# Editing a minibinder against the KH-like domain of Der

The binder covers a sheet face and a neighboring helix on the KH-like domain of Der, a GTPase from Acinetobacter baumannii. This surface offers basic side chains, exposed aromatic rings and a shallow, glycine-rich patch. All structures and binding effects described here are computed predictions, not measurements.

Target sequence: LKVSPAKLTQILNDATDQHQPPTVQGRRIKMRYAHMGGQNPPTIVIHGNKVDKTPADYRRYLENVFRKVYKLEGTPVKIEFKTSE

Starting binder: MELVIAHVKNDDEEIDVVLKPYPKDKLTKKEKKKIRKEIEKKLKKKYKKLYGPNVDVEIDIFDLNDPSSRFMSVEEFIEMFRELGIRVIYIQ

Binder residues I5, H7, F77, M80 and F81 surround target Y33, while binder E58 and D60 form salt bridges with target R32. The binder's second helix rests against the target helix, and its preceding loop reaches target H35 and G37. Each step edits the parent, the best design so far.

## Step 1

With H7→Y, I59→F and F71→G, predicted binding is reduced. On the binder's first strand, Y7 still meets target R32 but loses histidine's packing and hydrogen bond with Y33. Glycine removes the loop's contact with target G37, and F59 only grazes target E85. The parent stays.

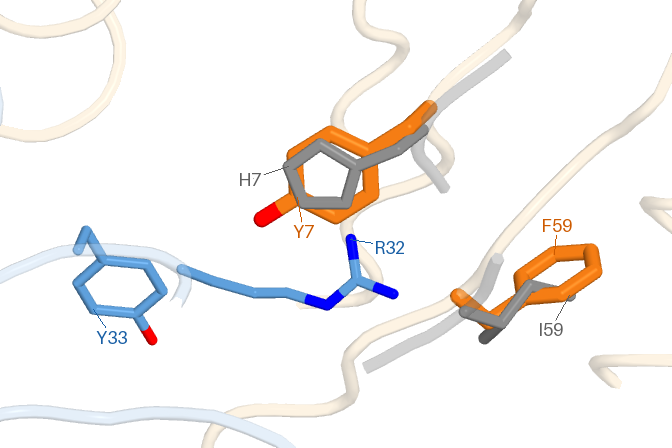
H7→Y and I59→F with target R32 and Y33; old side chains are gray, new ones orange and target residues blue. Here and below, any dashes link polar atoms that lie close in one sampled model; only those that persist from model to model count as bonds in the text.

## Step 2

The pair I5→V and E58→D is expected to hurt, and is not kept. Both edits shorten strand side chains. V5 scarcely reaches target Y33, while D58 pairs with target K30 and R32 but no longer packs against R32. The added salt bridge apparently cannot offset the losses.

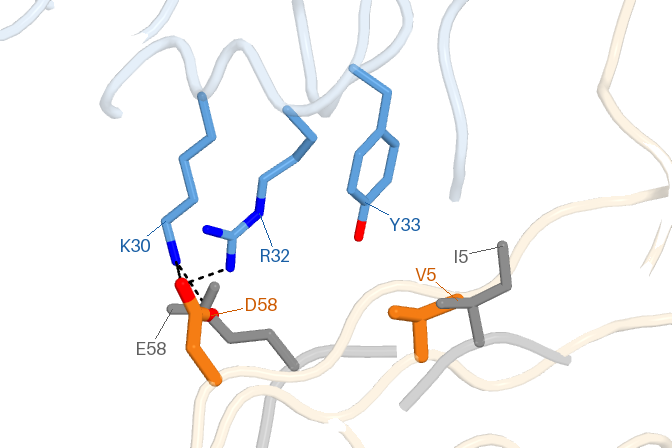
E58→D and I5→V with target K30, R32 and Y33.

## Step 3

The modelled interface deteriorates with F71→G, M72→F and F81→V. F72 preserves methionine's contacts with target P5 and H35, but the smaller G71 and V81 let go of target G37 and Y33, respectively. Lost aromatic packing is a plausible cause, and the parent stands.

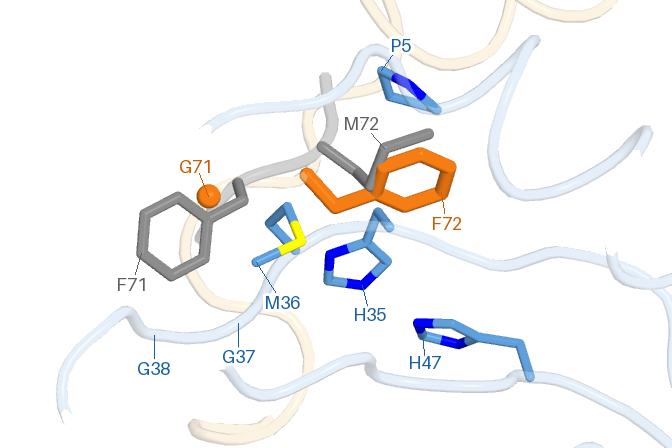
M72→F and F71→G with target P5, H35 and G37.

## Step 4

After R70→H and L84→S, predicted binding is greatly reduced, and no reliable complex emerges. In the retained parent, helical L84 lies against target T9 and Q10, whereas loop residue R70 only brushes target G37. Small, polar serine may leave the target helix poorly covered.

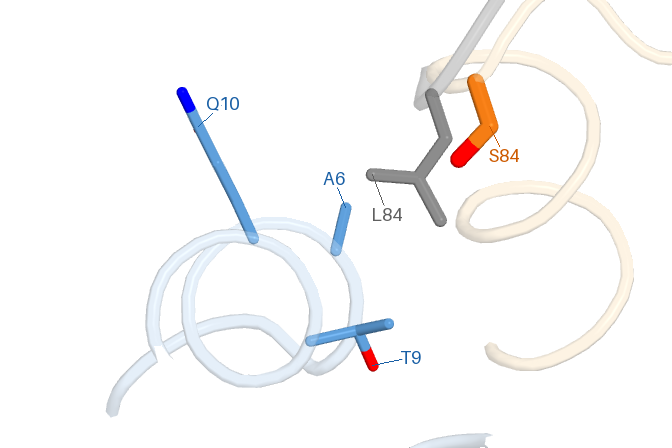
L84→S with target A6, T9 and Q10.

## Step 5

H7→L, K9→L and I61→P leave predicted binding essentially unchanged. The binder shifts: L9 packs against target R32, where lysine brought a like charge, and P61 meets target E85. L7, however, loses histidine's hold on target Y33. Gains and losses seem to cancel, and the parent remains.

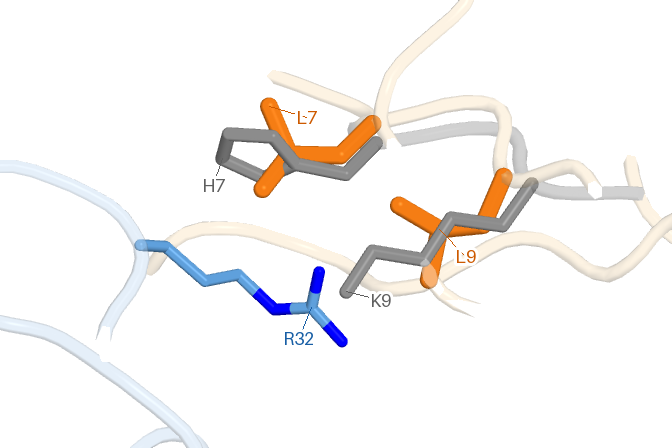
K9→L and H7→L beside target R32, with the old binder overlaid on the new pose.

## Step 6

Combining H7→L, K46→L and F62→I is expected to hurt severely, so the parent stays. The edits replace rings that contact target R32, Y33 and H47, along with a helical lysine lacking a steady partner. The binder's placement becomes uncertain, so contacts cannot identify the cause.

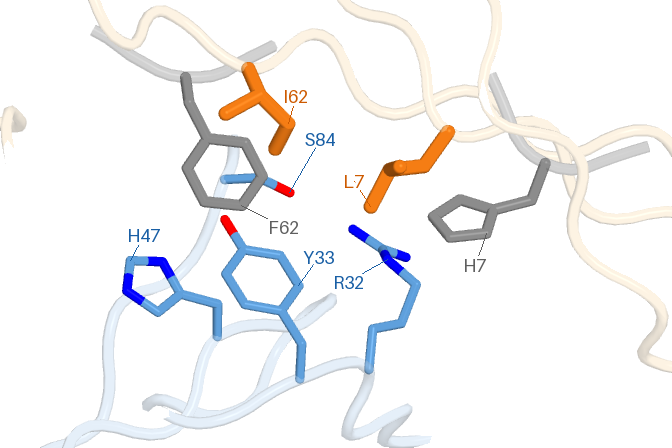
H7→L and F62→I with target R32, Y33 and H47.

## Step 7

With F71→W and M80→F, the modelled interface deteriorates sharply, leaving no dependable arrangement. The parent, which is kept, lays F71 on target G37 and fits M80 among target P5, A6 and Y33. Bulkier side chains may not fit these sites.

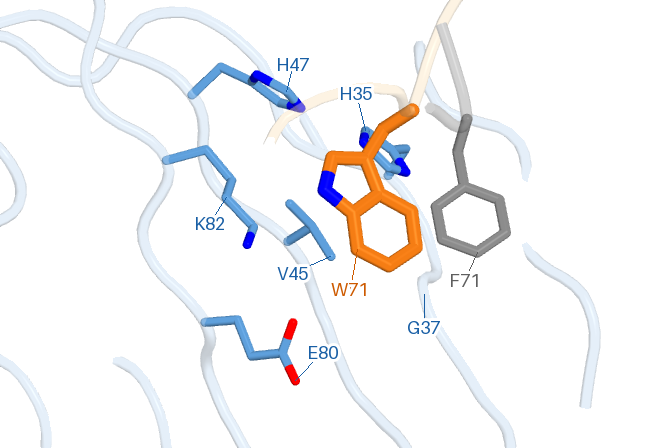
F71→W near target H35, G37 and V45, with the old binder overlaid on the new pose.

## Step 8

Predicted binding is greatly reduced by K32→H, D60→N and M80→Q, and the binder cannot be placed reliably. Asparagine removes a charge that pairs with target R32, while glutamine makes a packing position polar. Either could matter; binder K32 only skims target E85. All three edits are dropped.

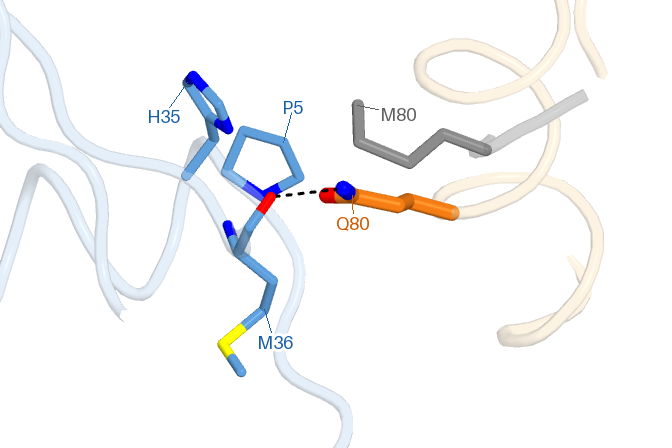
M80→Q near target P5, H35 and M36, with the old binder overlaid on the new pose.

## Step 9

Together, M72→Q and F77→M are expected to hurt badly, and yield no trustworthy complex. In the retained parent, M72 covers target P5 and H35, and F77 meets target Y33. Adding an amide and removing a ring probably disrupt this largely nonpolar cluster.

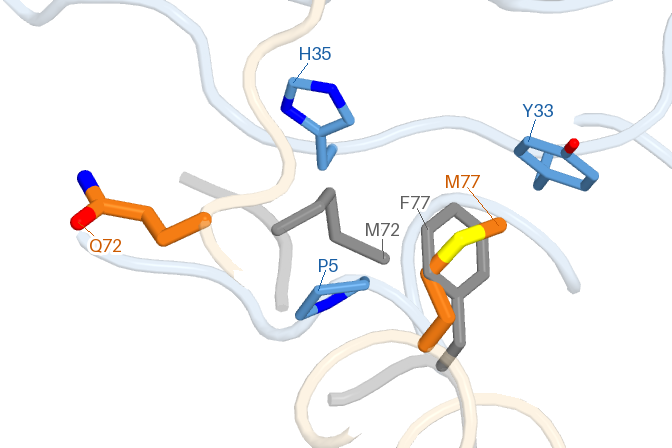
M72→Q and F77→M with target P5, Y33 and H35.

## Step 10

With M72→L and F81→Y, predicted binding is slightly reduced. The binder shifts, and L72 keeps target P5 while trading H35 for Y33. Binder positions 5, 7 and 81 lose their packing on that tyrosine. Leucine's new contact may soften the loss, but the parent stands.

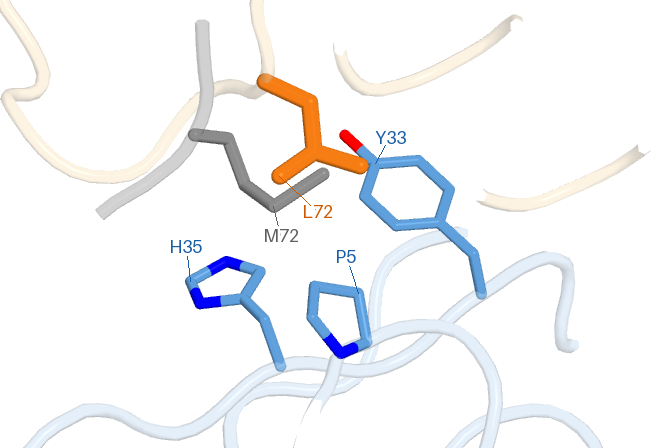
M72→L with target P5, Y33 and H35.

## Step 11

The modelled interface deteriorates after H7→L, N10→D and F71→Y. Y71 spreads across target M36 through Q39, yet L7 and D10 have no steady partners, and binder F62 leaves target H47. Broader loop coverage apparently fails to compensate, and the edits are discarded.

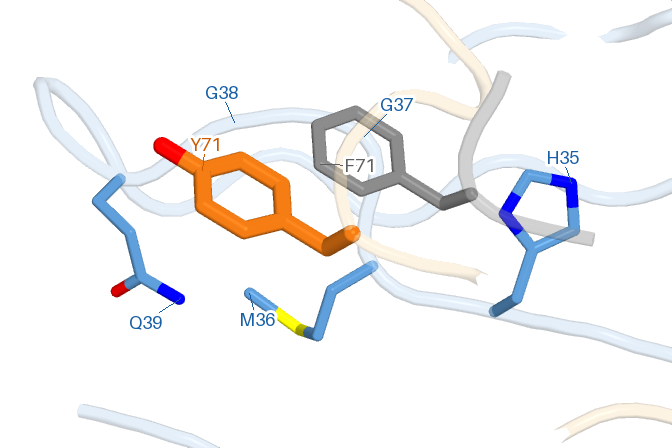
F71→Y with target H35 through Q39.

## Step 12

H7→W, R36→H and D60→Y are expected to hurt. Y60 packs against target R32, G48, N49 and S84, but aspartate's salt bridge disappears. So do the hydrogen bonds from binder H7 and D60 to target Y33, and from binder R36 to the target E85 backbone. Bulk seems a poor substitute here, and the parent stays.

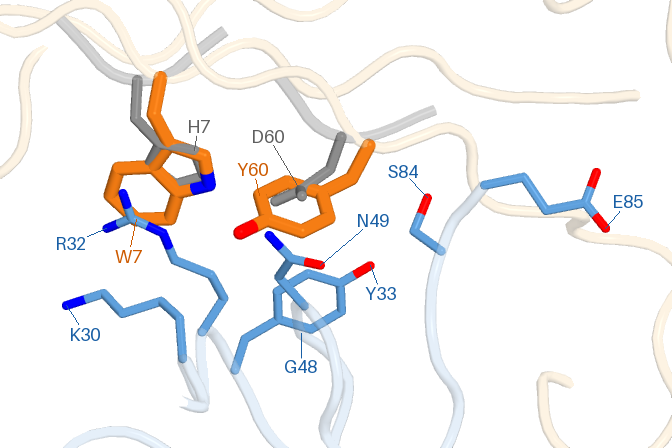
D60→Y and H7→W with target R32, Y33, N49 and S84.

## Step 13

Under H7→E, I61→Q and F71→H, predicted binding is reduced. E7 keeps a hydrogen bond to target Y33 without histidine's packing, and H71 contacts target H47 instead of G37. Q61 remains peripheral. Lost packing may explain why the parent is preferred.

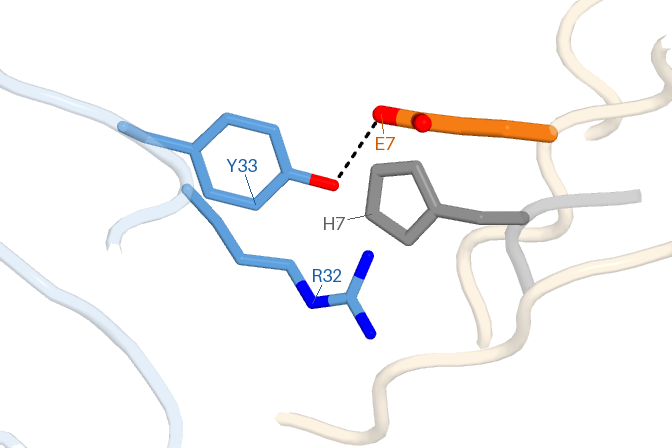
H7→E with target R32 and Y33.

## Step 14

With K9→L, F62→I and S68→L, predicted binding is greatly improved. L9 removes a positive charge near target K30 and R32, and I62 packs against target Y33 instead of H47. In the loop, where serine made only glancing contact, L68 reaches target V45, E80 and K82, whose side-chain carbons can accommodate leucine.

Less repulsion and fuller packing probably contribute, although no edit is isolated. This variant becomes the parent.

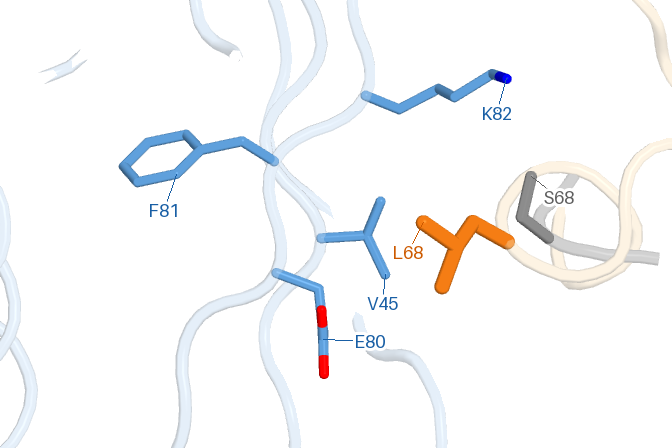
S68→L with target V45, E80 and K82.

## Step 15

The modelled interface improves with H7→L, P21→G and I61→P, and all are carried forward. L7 gives up target Y33, but in the shifted binder both L7 and L9 lie against target R32, and D12 forms salt bridges with target K30 and R32. P61 gains packing on target E85 and a backbone hydrogen bond to K82; G21 has no steady contact.

L7, L9 and P61 bring no net gain in step 5, suggesting that their value depends on the surrounding sequence.

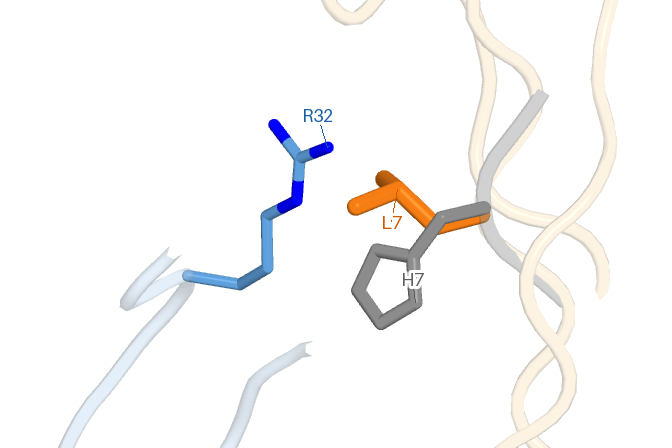
H7→L beside target R32, with the old binder overlaid on the new pose.

## Step 16

E40→K and the reversion P61→I are expected to help, giving a new parent. From the first helix, K40 donates a hydrogen bond to the backbone of target E85, which charged glutamate cannot do. I61 loses proline's contacts, while binder D12 engages target K30 and R32 more fully. These gains plausibly outweigh the loss.

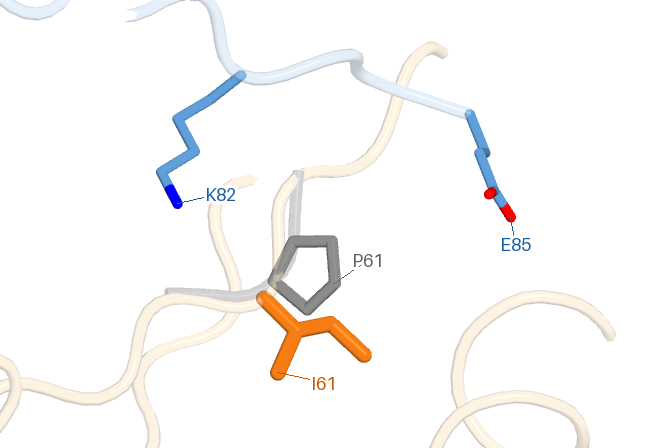
P61→I with target K82 and E85.

## Step 17

After D12→W, I62→L and L68→E, the modelled interface deteriorates severely, with no reliable placement. Tryptophan cannot form D12's salt bridges, and E68 puts an acid where leucine met target V45 and E80. Both are plausible liabilities, and L62 may also alter packing on target H47. The parent remains.

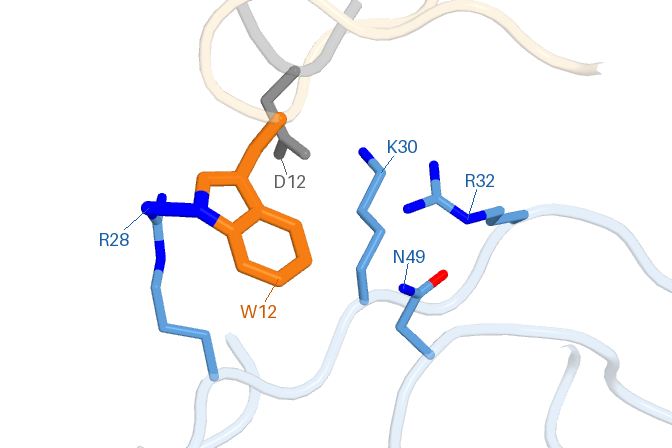
D12→W with target R28, K30, R32 and N49.

## Step 18

Predicted binding is reduced by E58→H and L84→R, and neither is kept. H58 retains a hydrogen bond to target N49 but loses the salt bridge to R32. R84 only grazes target T9, where leucine packed. Two separate anchors thus appear to loosen.

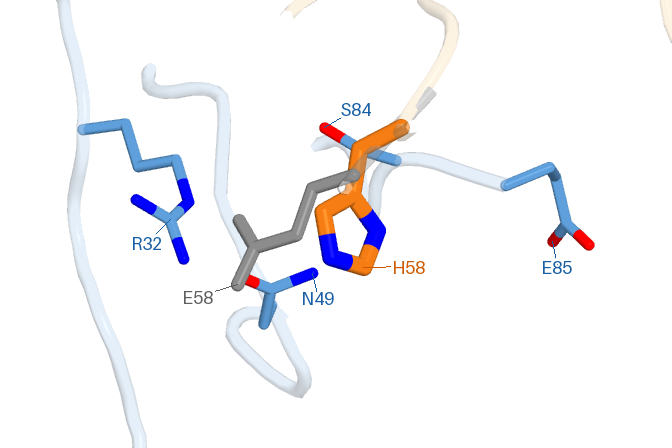
E58→H with target R32 and N49.

## Step 19

The combination V8→I, L68→D and R70→S is expected to hurt. D68 loses leucine's packing on target V45 and E80, consistent with a short acid suiting this patch poorly. I8 and S70 lack steady contacts, and binder D12 exchanges target K30 for R28. The parent stands.

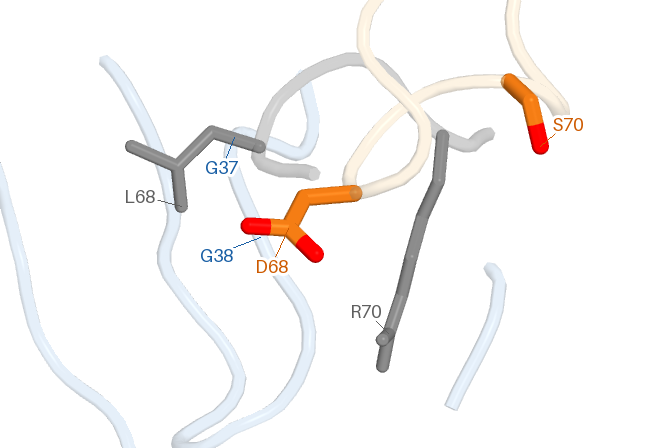
L68→D and R70→S near target G37 and G38, with the old binder overlaid on the new pose.

## The resulting design

The best design comes from step 16, with predicted binding greatly improved over the start and a confidently modelled interface. It carries H7→L, K9→L, P21→G, E40→K, F62→I and S68→L.

Final binder: MELVIALVLNDDEEIDVVLKGYPKDKLTKKEKKKIRKEIKKKLKKKYKKLYGPNVDVEIDIIDLNDPLSRFMSVEEFIEMFRELGIRVIYIQ

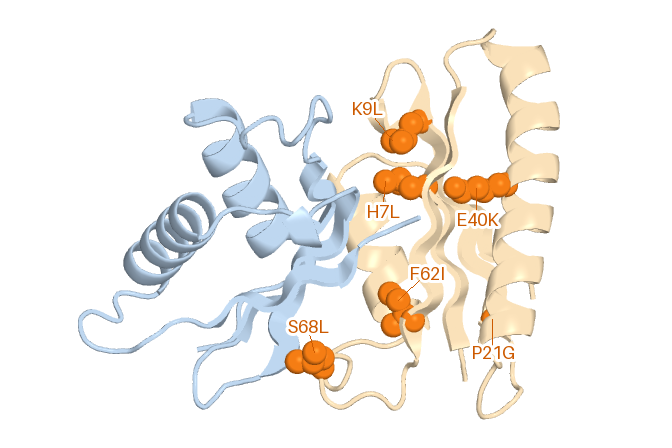
The final complex, with the target pale blue, the binder pale orange and side chains that differ from the start as orange spheres.

## What this target wants

Around target K30 and R32, the predictions favor acids at binder positions 12, 14 and 58, with leucines at 7 and 9 against the arginine. Target E85 is met by the binder's basic R36 and K40.

Across the sheet, they favor nonpolar packing: binder I62 on target H47, L68 on target V45 and E80, and F71 over target G37 and G38. Binder M72, F77, M80, F81 and L84 cover target Y33, H35 and the adjacent helix, while binder D60 hydrogen-bonds to that tyrosine.

Because edits come in groups, these preferences remain inferences. The predictions argue against a positive charge at binder position 9, acids at 68, glycine at 71, polar replacements at 72, 80 or 84, and removing the acids at 12, 58 or 60.